Designing a minibinder against a Myxococcia hydrogenase maturation protease

The target is a hydrogenase maturation protease from Myxococcia.

Target sequence: MRVVVLGLGNSVLADDAVGLKVADRVEALLAGGPPAGGVEVEVCRNESGGWDVLDYVEGADVLVLIDASTDSTLAPGELRWYDPHALTAFTSGRLRGVHNIDMFAALDYARRMGLRVPSEIHVLGIGVQDVRTFTEDCTPAVAAAVEPAAAAVLARLAAANTAAG

Starting binder: SEKEKILAIFERFEALAHAHGLDKPMTPELRALFDEFRRLSIAYLKVNREGFNEAVVRRQFDRAEADGKNRAALGAMGKIQQVLQ

This is the structural model for those sequences.
Amino acid sequence: MRVVVLGLGNSVLADDAVGLKVADRVEALLAGGPPAGGVEVEVCRNESGGWDVLDYVEGADVLVLIDASTDSTLAPGELRWYDPHALTAFTSGRLRGVHNIDMFAALDYARRMGLRVPSEIHVLGIGVQDVRTFTEDCTPAVAAAVEPAAAAVLARLAAANTAAG
Amino acid sequence: SEKEKILAIFERFEALAHAHGLDKPMTPELRALFDEFRRLSIAYLKVNREGFNEAVVRRQFDRAEADGKNRAALGAMGKIQQVLQ
Repeated sequence: MRVVVLGLGNSVLADDAVGLKVADRVEALLAGGPPAGGVEVEVCRNESGGWDVLDYVEGADVLVLIDASTDSTLAPGELRWYDPHALTAFTSGRLRGVHNIDMFAALDYARRMGLRVPSEIHVLGIGVQDVRTFTEDCTPAVAAAVEPAAAAVLARLAAANTAAG
Repeated sequence: SEKEKILAIFERFEALAHAHGLDKPMTPELRALFDEFRRLSIAYLKVNREGFNEAVVRRQFDRAEADGKNRAALGAMGKIQQVLQ
């Protein structure tokens, strides 16, 4: 089973970096111990948006997206798993990284053209406070969410592997 | 407008970088686009963006230049392109 964990964000705009920071932490945790047998995890980051997202995900079985969410129902640092099958629920203003790329349209196009794309997609959104200040640092509440968010990603991967098996 | 010219440089870099290969070093043409984008975007943001932090932005371009590959350059430019929009 091949898994891609993809952190999305903009590292110069405060909390908009949170998806990238969580991806970094997931990668660090995986380096501290081997993944489960038969599971390969690749951790990737996309700060530029646009076309190169397909280069990360083609041939993967599972995709986990990690992104900042400006959803008004999320407090800063609060986690939410979004339903990827309800794409219209991913309004462009809620998931900042997903908004800036045509990823779901590209995945849908690739599937219709017969390319191998992930059959299982998980979207983790993290509530944010500040996505406008020029800084590489998240606000305290969002920074504190990085560890539990990374743990939630690893737990989701464990559940996906069990279901596949 | 000046913003539109800056965004057009990004789009041209993106297309050429993908065609050349994201894990390859910048060609002289790609380097010229990267340098022009850096100069124009910083000059524009200095004047037009309240709270602009030149040091934070220059650090992104400096890291990408030290890396030297198209992927890193595109990443730095993309972060700033998003700010321009």

All structures and binding outcomes here are computed, and none has been checked by experiment.

The first candidate makes the edit K79S in binder helix 4, where the lysine contacts the target's N10 and S11 and forms a salt bridge with E47. Predicted affinity rises, and this becomes the reference. The serine rests against target L13 and the binder resettles: its Q60 switches a hydrogen bond from E136 to E47, while its L22 reaches D52 and its L45 reaches F134. A shorter side chain probably allows a fit worth more than the salt bridge.

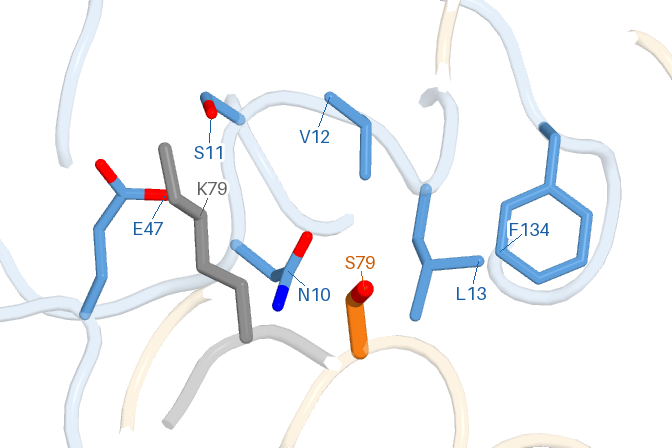
K79S near target N10, S11, L13 and E47, with the old side chain gray, the new one orange and target residues blue. Only one of the repeated predictions is pictured each time, with dashes for its possible hydrogen bonds; the text follows the consensus of the predictions, so the two can differ.

The next candidate combines L22I, R49Q, Q60Y and L74R. The binder's loop residues L22 and R49 touch target D52 and R132/F134 respectively, Q60 in helix 3 meets V12 and E47, and L74 in helix 4 lies against S48. The set is computed to be unfavorable. Y60 keeps the glutamine's partners and adds S11, but I22 loses contact, Q49 gives up a hydrogen bond to R132, and R74 only grazes the target. The losses seem to outweigh anything the tyrosine offers.

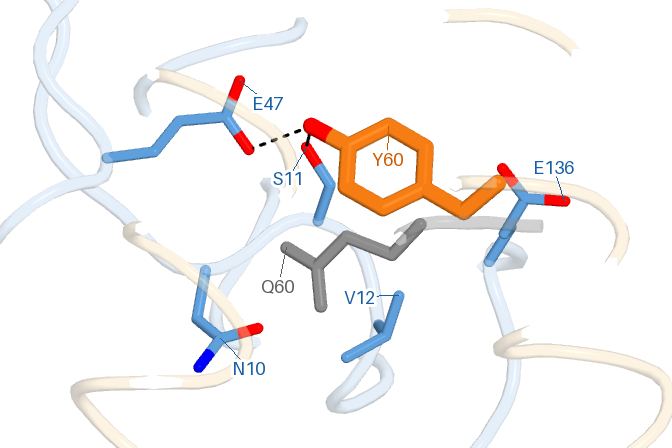
Q60Y with target S11, V12 and E47.

R38S changes a helix 2 residue that has no lasting contact with the target. Predicted binding is essentially unchanged, and the reference stays. The serine is also off the interface, yet the pose moves and the binder's L22 and L45 lose their contacts, so these may be dispensable or easily compensated.

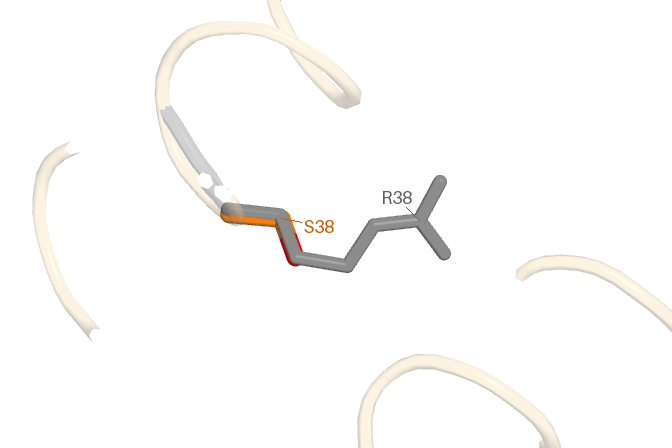
R38S, with the old binder laid onto the new pose and no target residue near enough to draw.

H18Y, F52N, G75R and S79V come together. H18 in binder helix 1 lies against target W51, and F52 in a loop against F134; in helix 4, G75 skims N10, E47 and S48, and S79 touches L13. This candidate is predicted to bind much worse. R75 gains a salt bridge to E47 and V79 meets V12 and E47, but Y18 disengages and N52 hardly reaches F134. Trading an aromatic partner of F134 for a small polar one is a plausible cost.

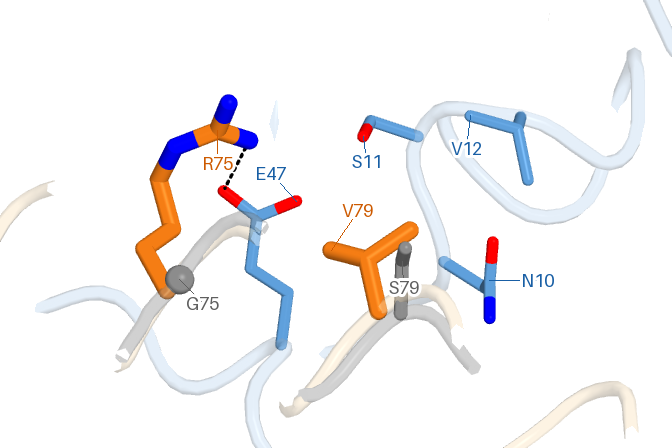
S79V and G75R near target N10, V12 and E47, with the old binder laid onto the new pose.

Another candidate carries R59G, R63K, G75K and V83I. Both helix 3 arginines pair with target E136, and R63 also bonds to S11. G75 sits loosely by E47, while V83 in helix 4 nestles against L13 and F134, with a backbone hydrogen bond to R132. Predicted affinity falls sharply. Neither G59 nor K63 holds the target, I83 loses the backbone bond, and K75 pairs with E47. That new salt bridge apparently cannot make up for leaving E136 without its arginines, and glycine may also weaken the helix.

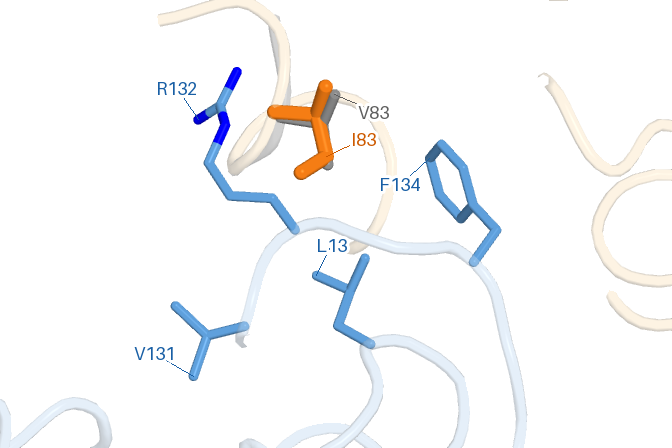
V83I with target L13, R132 and F134.

V83Y alone puts an aromatic ring in place of that valine between target L13 and F134. It is predicted to be very harmful. The tyrosine still touches both, but the backbone bond to R132 disappears and the binder shifts. The site probably has too little room for the ring.

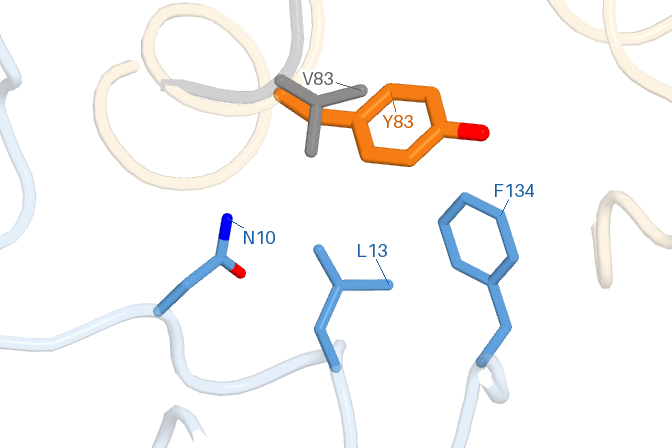
V83Y near target L13 and F134, with the old binder laid onto the new pose.

L45Y, F52Y, N53I and V56A alter the stretch from binder helix 2 to helix 3. The first three residues all touch target F134, and V56 covers V12 and T135. Together the edits are computed to be strongly unfavorable. I53 and A56 touch F134, but Y45 lets go, Y52 scarcely reaches it, and the binder's R49 loses both R132 and F134. The cluster around F134 seems to depend on shape as well as hydrophobicity.

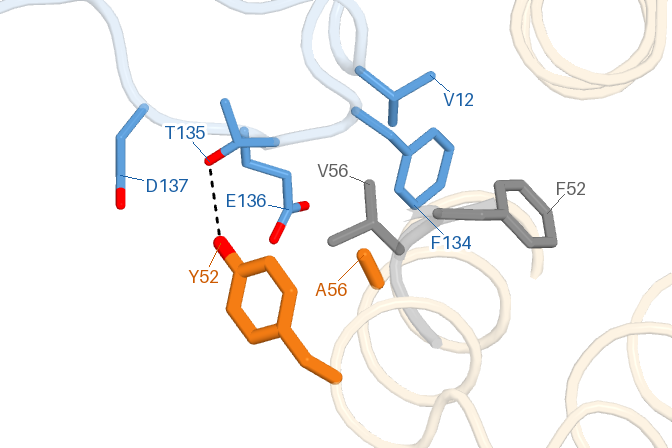
V56A and F52Y near target V12, F134 and T135.

Next come F52L, R71M, L74N and Q82E. Binder F52 leans on target F134; along helix 4, R71 pairs with D52 and D55, L74 touches S48, and Q82 contacts L13 and hydrogen-bonds to D16. The combination is predicted to diminish binding greatly. L52 still meets F134, but M71 cannot form the salt bridges, N74 makes only glancing contact, and E82, though bonded to N10, sits close to D16. Making the binder more negative likely suits this acidic surface poorly.

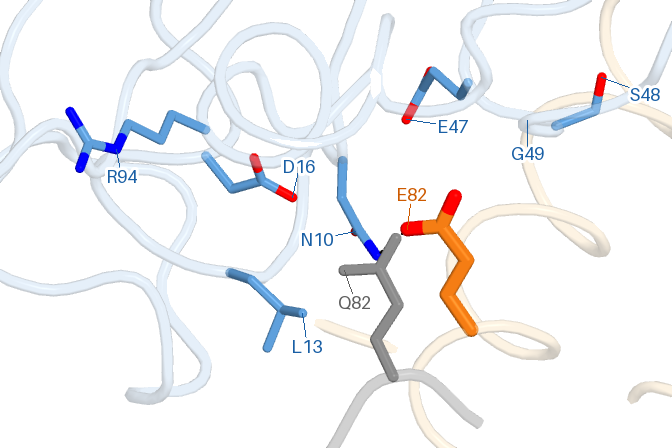
Q82E with target N10, L13 and D16.

N53Y, Q60W, R63S and R71K replace binder residues that touch, in order, target F134, V12/E47, S11/E136 and D52/D55. Predicted affinity drops steeply. No reliable pose emerges, so the new contacts cannot be read. Added bulk and the loss of two arginines are both possible causes.

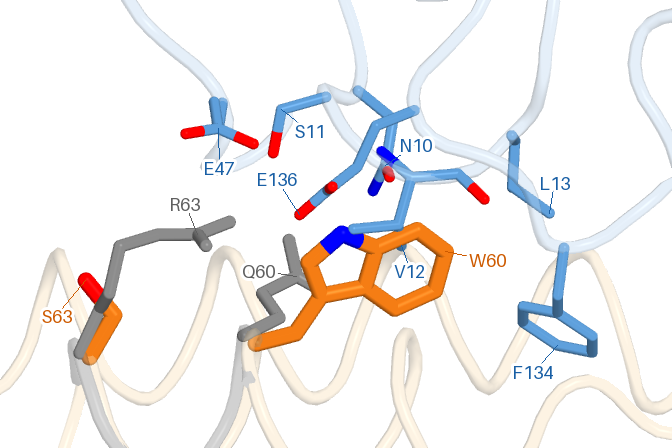
Q60W and R63S near target V12, E47 and E136, with the variant laid onto the earlier design's pose.

H18K replaces the helix 1 histidine lying against target W51. It is predicted to be harmless but no real help, and is not kept. The lysine hydrogen-bonds to the backbone of target G50, apparently an even trade.

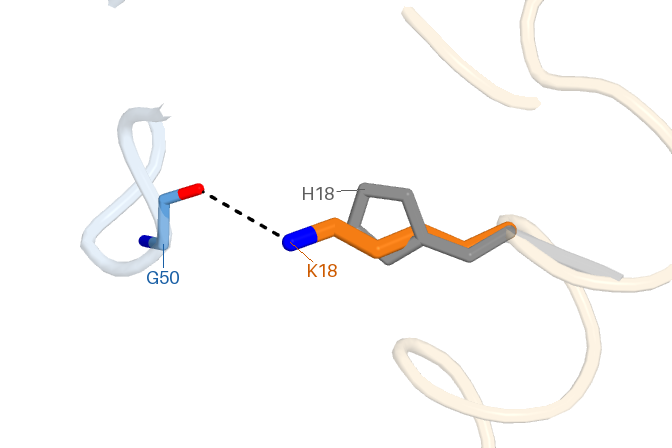
H18K beside target G50, with the old binder laid onto the new pose.

The following candidate has E14P, L45F, V56T and L74A. E14 in binder helix 1 hydrogen-bonds to target W51, L45 touches F134, V56 covers V12 and T135, and L74 meets S48. The design is predicted to bind far worse. T56 keeps the valine's contacts and adds E136, but F45 disengages, A74 makes little contact, and P14 touches W51 without the hydrogen bond. Proline may also distort the helix, though its share of the loss is unknown.

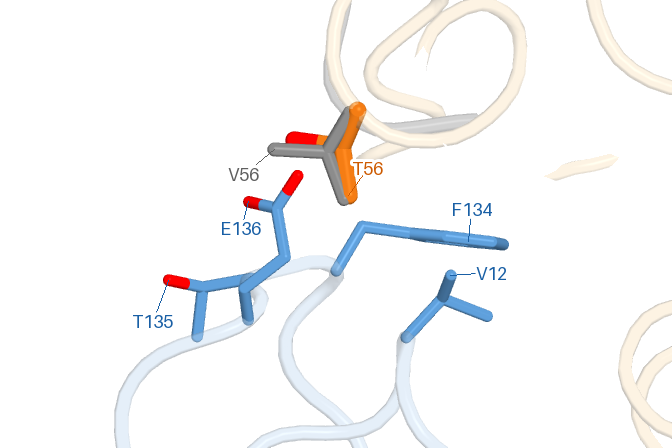
V56T with target V12, T135 and E136.

R49W, F52Q, V56Q and V83L all lie around one target patch: R49, F52 and V83 touch its F134, and V56 its V12 and T135. These edits are predicted to be severely harmful. The binder finds no dependable pose, which leaves the cause open, although putting glutamines in two hydrophobic positions could disrupt the packing.

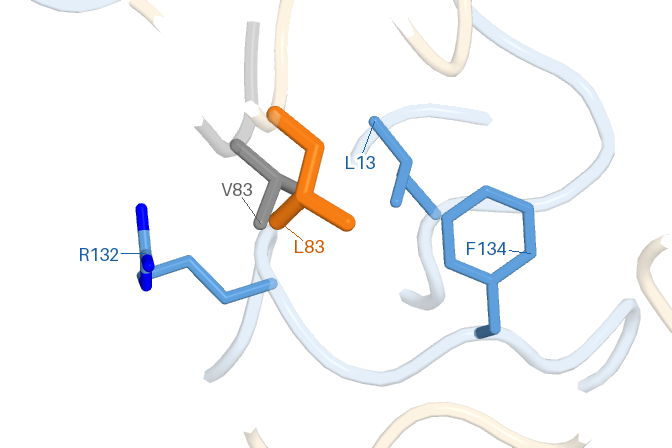
V83L with target L13, R132 and F134.

In E14D, F52V, G75N and I80L, the outgoing binder residues are the glutamate bonded to target W51, the glycine near E47, and two partners of F134, namely F52 and helix 4's I80. Predicted affinity falls. N75 hydrogen-bonds to the E47 backbone and V52 still touches F134, but L80 loses contact and D14 lies near target D52. Charge repulsion and thinner packing could both contribute.

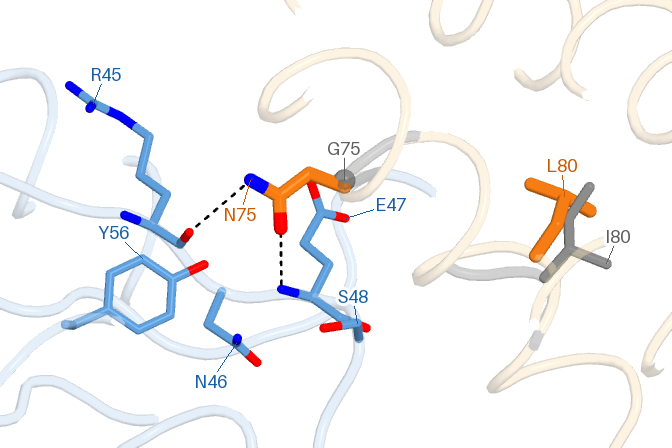
G75N and I80L near target E47 and S48, with the old binder laid onto the new pose.

L45N, R63H, R71H and V83A shorten or make polar the binder's L45 and V83, both on target F134, and remove the arginines paired with E136 and D52/D55. The result is computed to be highly unfavorable. N45 and H63 lose the target, H71 merely brushes S48, and A83 keeps F134 and R132 but misses L13. Histidine, shorter and mostly neutral, is probably a poor stand-in for arginine here.

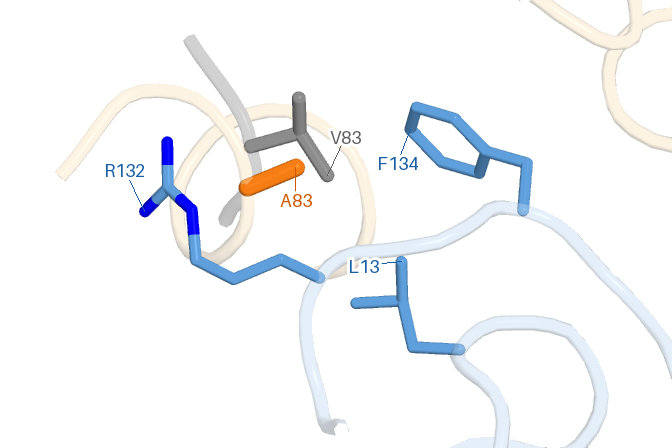
V83A with target L13, R132 and F134.

S1G, E14R, A55D and R58Q make up another candidate. Of these binder residues only E14 holds the target, through W51; S1 is at the N-terminus, and A55 and R58 are in helix 3. The set is predicted to boost binding and becomes the reference. R14 forms a salt bridge with target D52 and hydrogen-bonds to the backbone of S48 and G49, while the binder's H18 now bonds to target D52 and D55. The other three positions remain off the interface, so the charge reversal at 14 is the likeliest cause, though it is not tested alone.

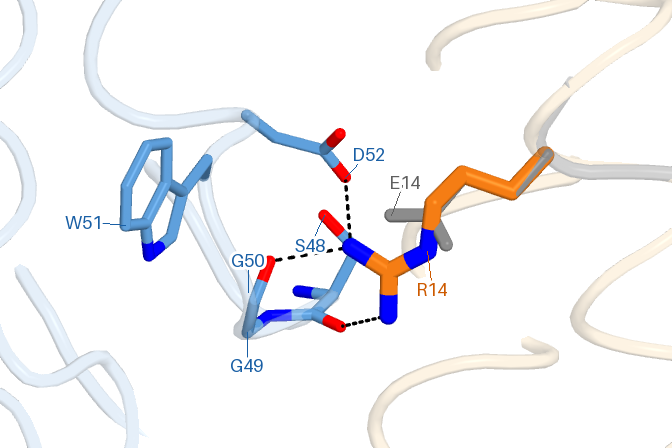
E14R with target S48, G49 and D52, with the old binder laid onto the new pose.

This is the best design of the run, predicted to bind far better than the start and with a confidently modelled interface. It carries K79S together with S1G, E14R, A55D and R58Q.

Final binder: GEKEKILAIFERFRALAHAHGLDKPMTPELRALFDEFRRLSIAYLKVNREGFNEDVVQRQFDRAEADGKNRAALGAMGSIQQVLQ

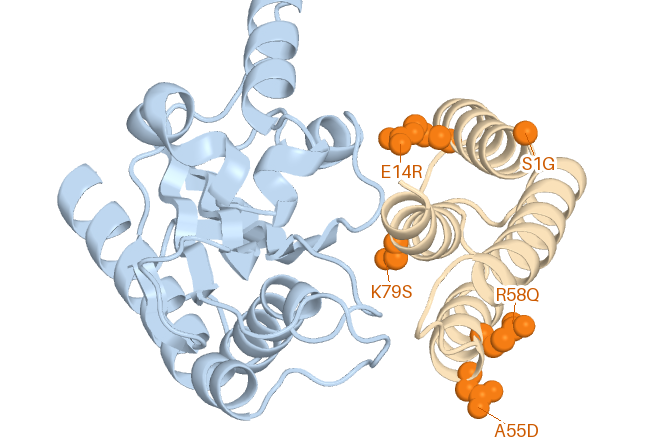
The final complex, with the target pale blue, the binder pale orange and side chains that differ from the start as orange spheres.

The predictions favor a binder that closely wraps the target's V12, L13 and F134, using F52, V56, V57 and V83 with support from R49 and N53. Valine suits binder position 83 better than tyrosine, and serine suits 79 better than lysine; these are the clearest lessons, since each comes from a single edit. Around that core, the predictions favor arginines at 59 and 63 facing target E136, arginine at 14 facing D52, and glutamine at 60 bonding to S11 and E47. R71 also looks worth keeping, although it ends up bonded to target Y56 rather than the aspartates. On the weaker evidence of combined edits, they disfavor reshaping the cluster around F134, removing those arginines, or placing acidic side chains beside target D16 or D52. A new salt bridge from position 75 to target E47 is not enough to offset such changes.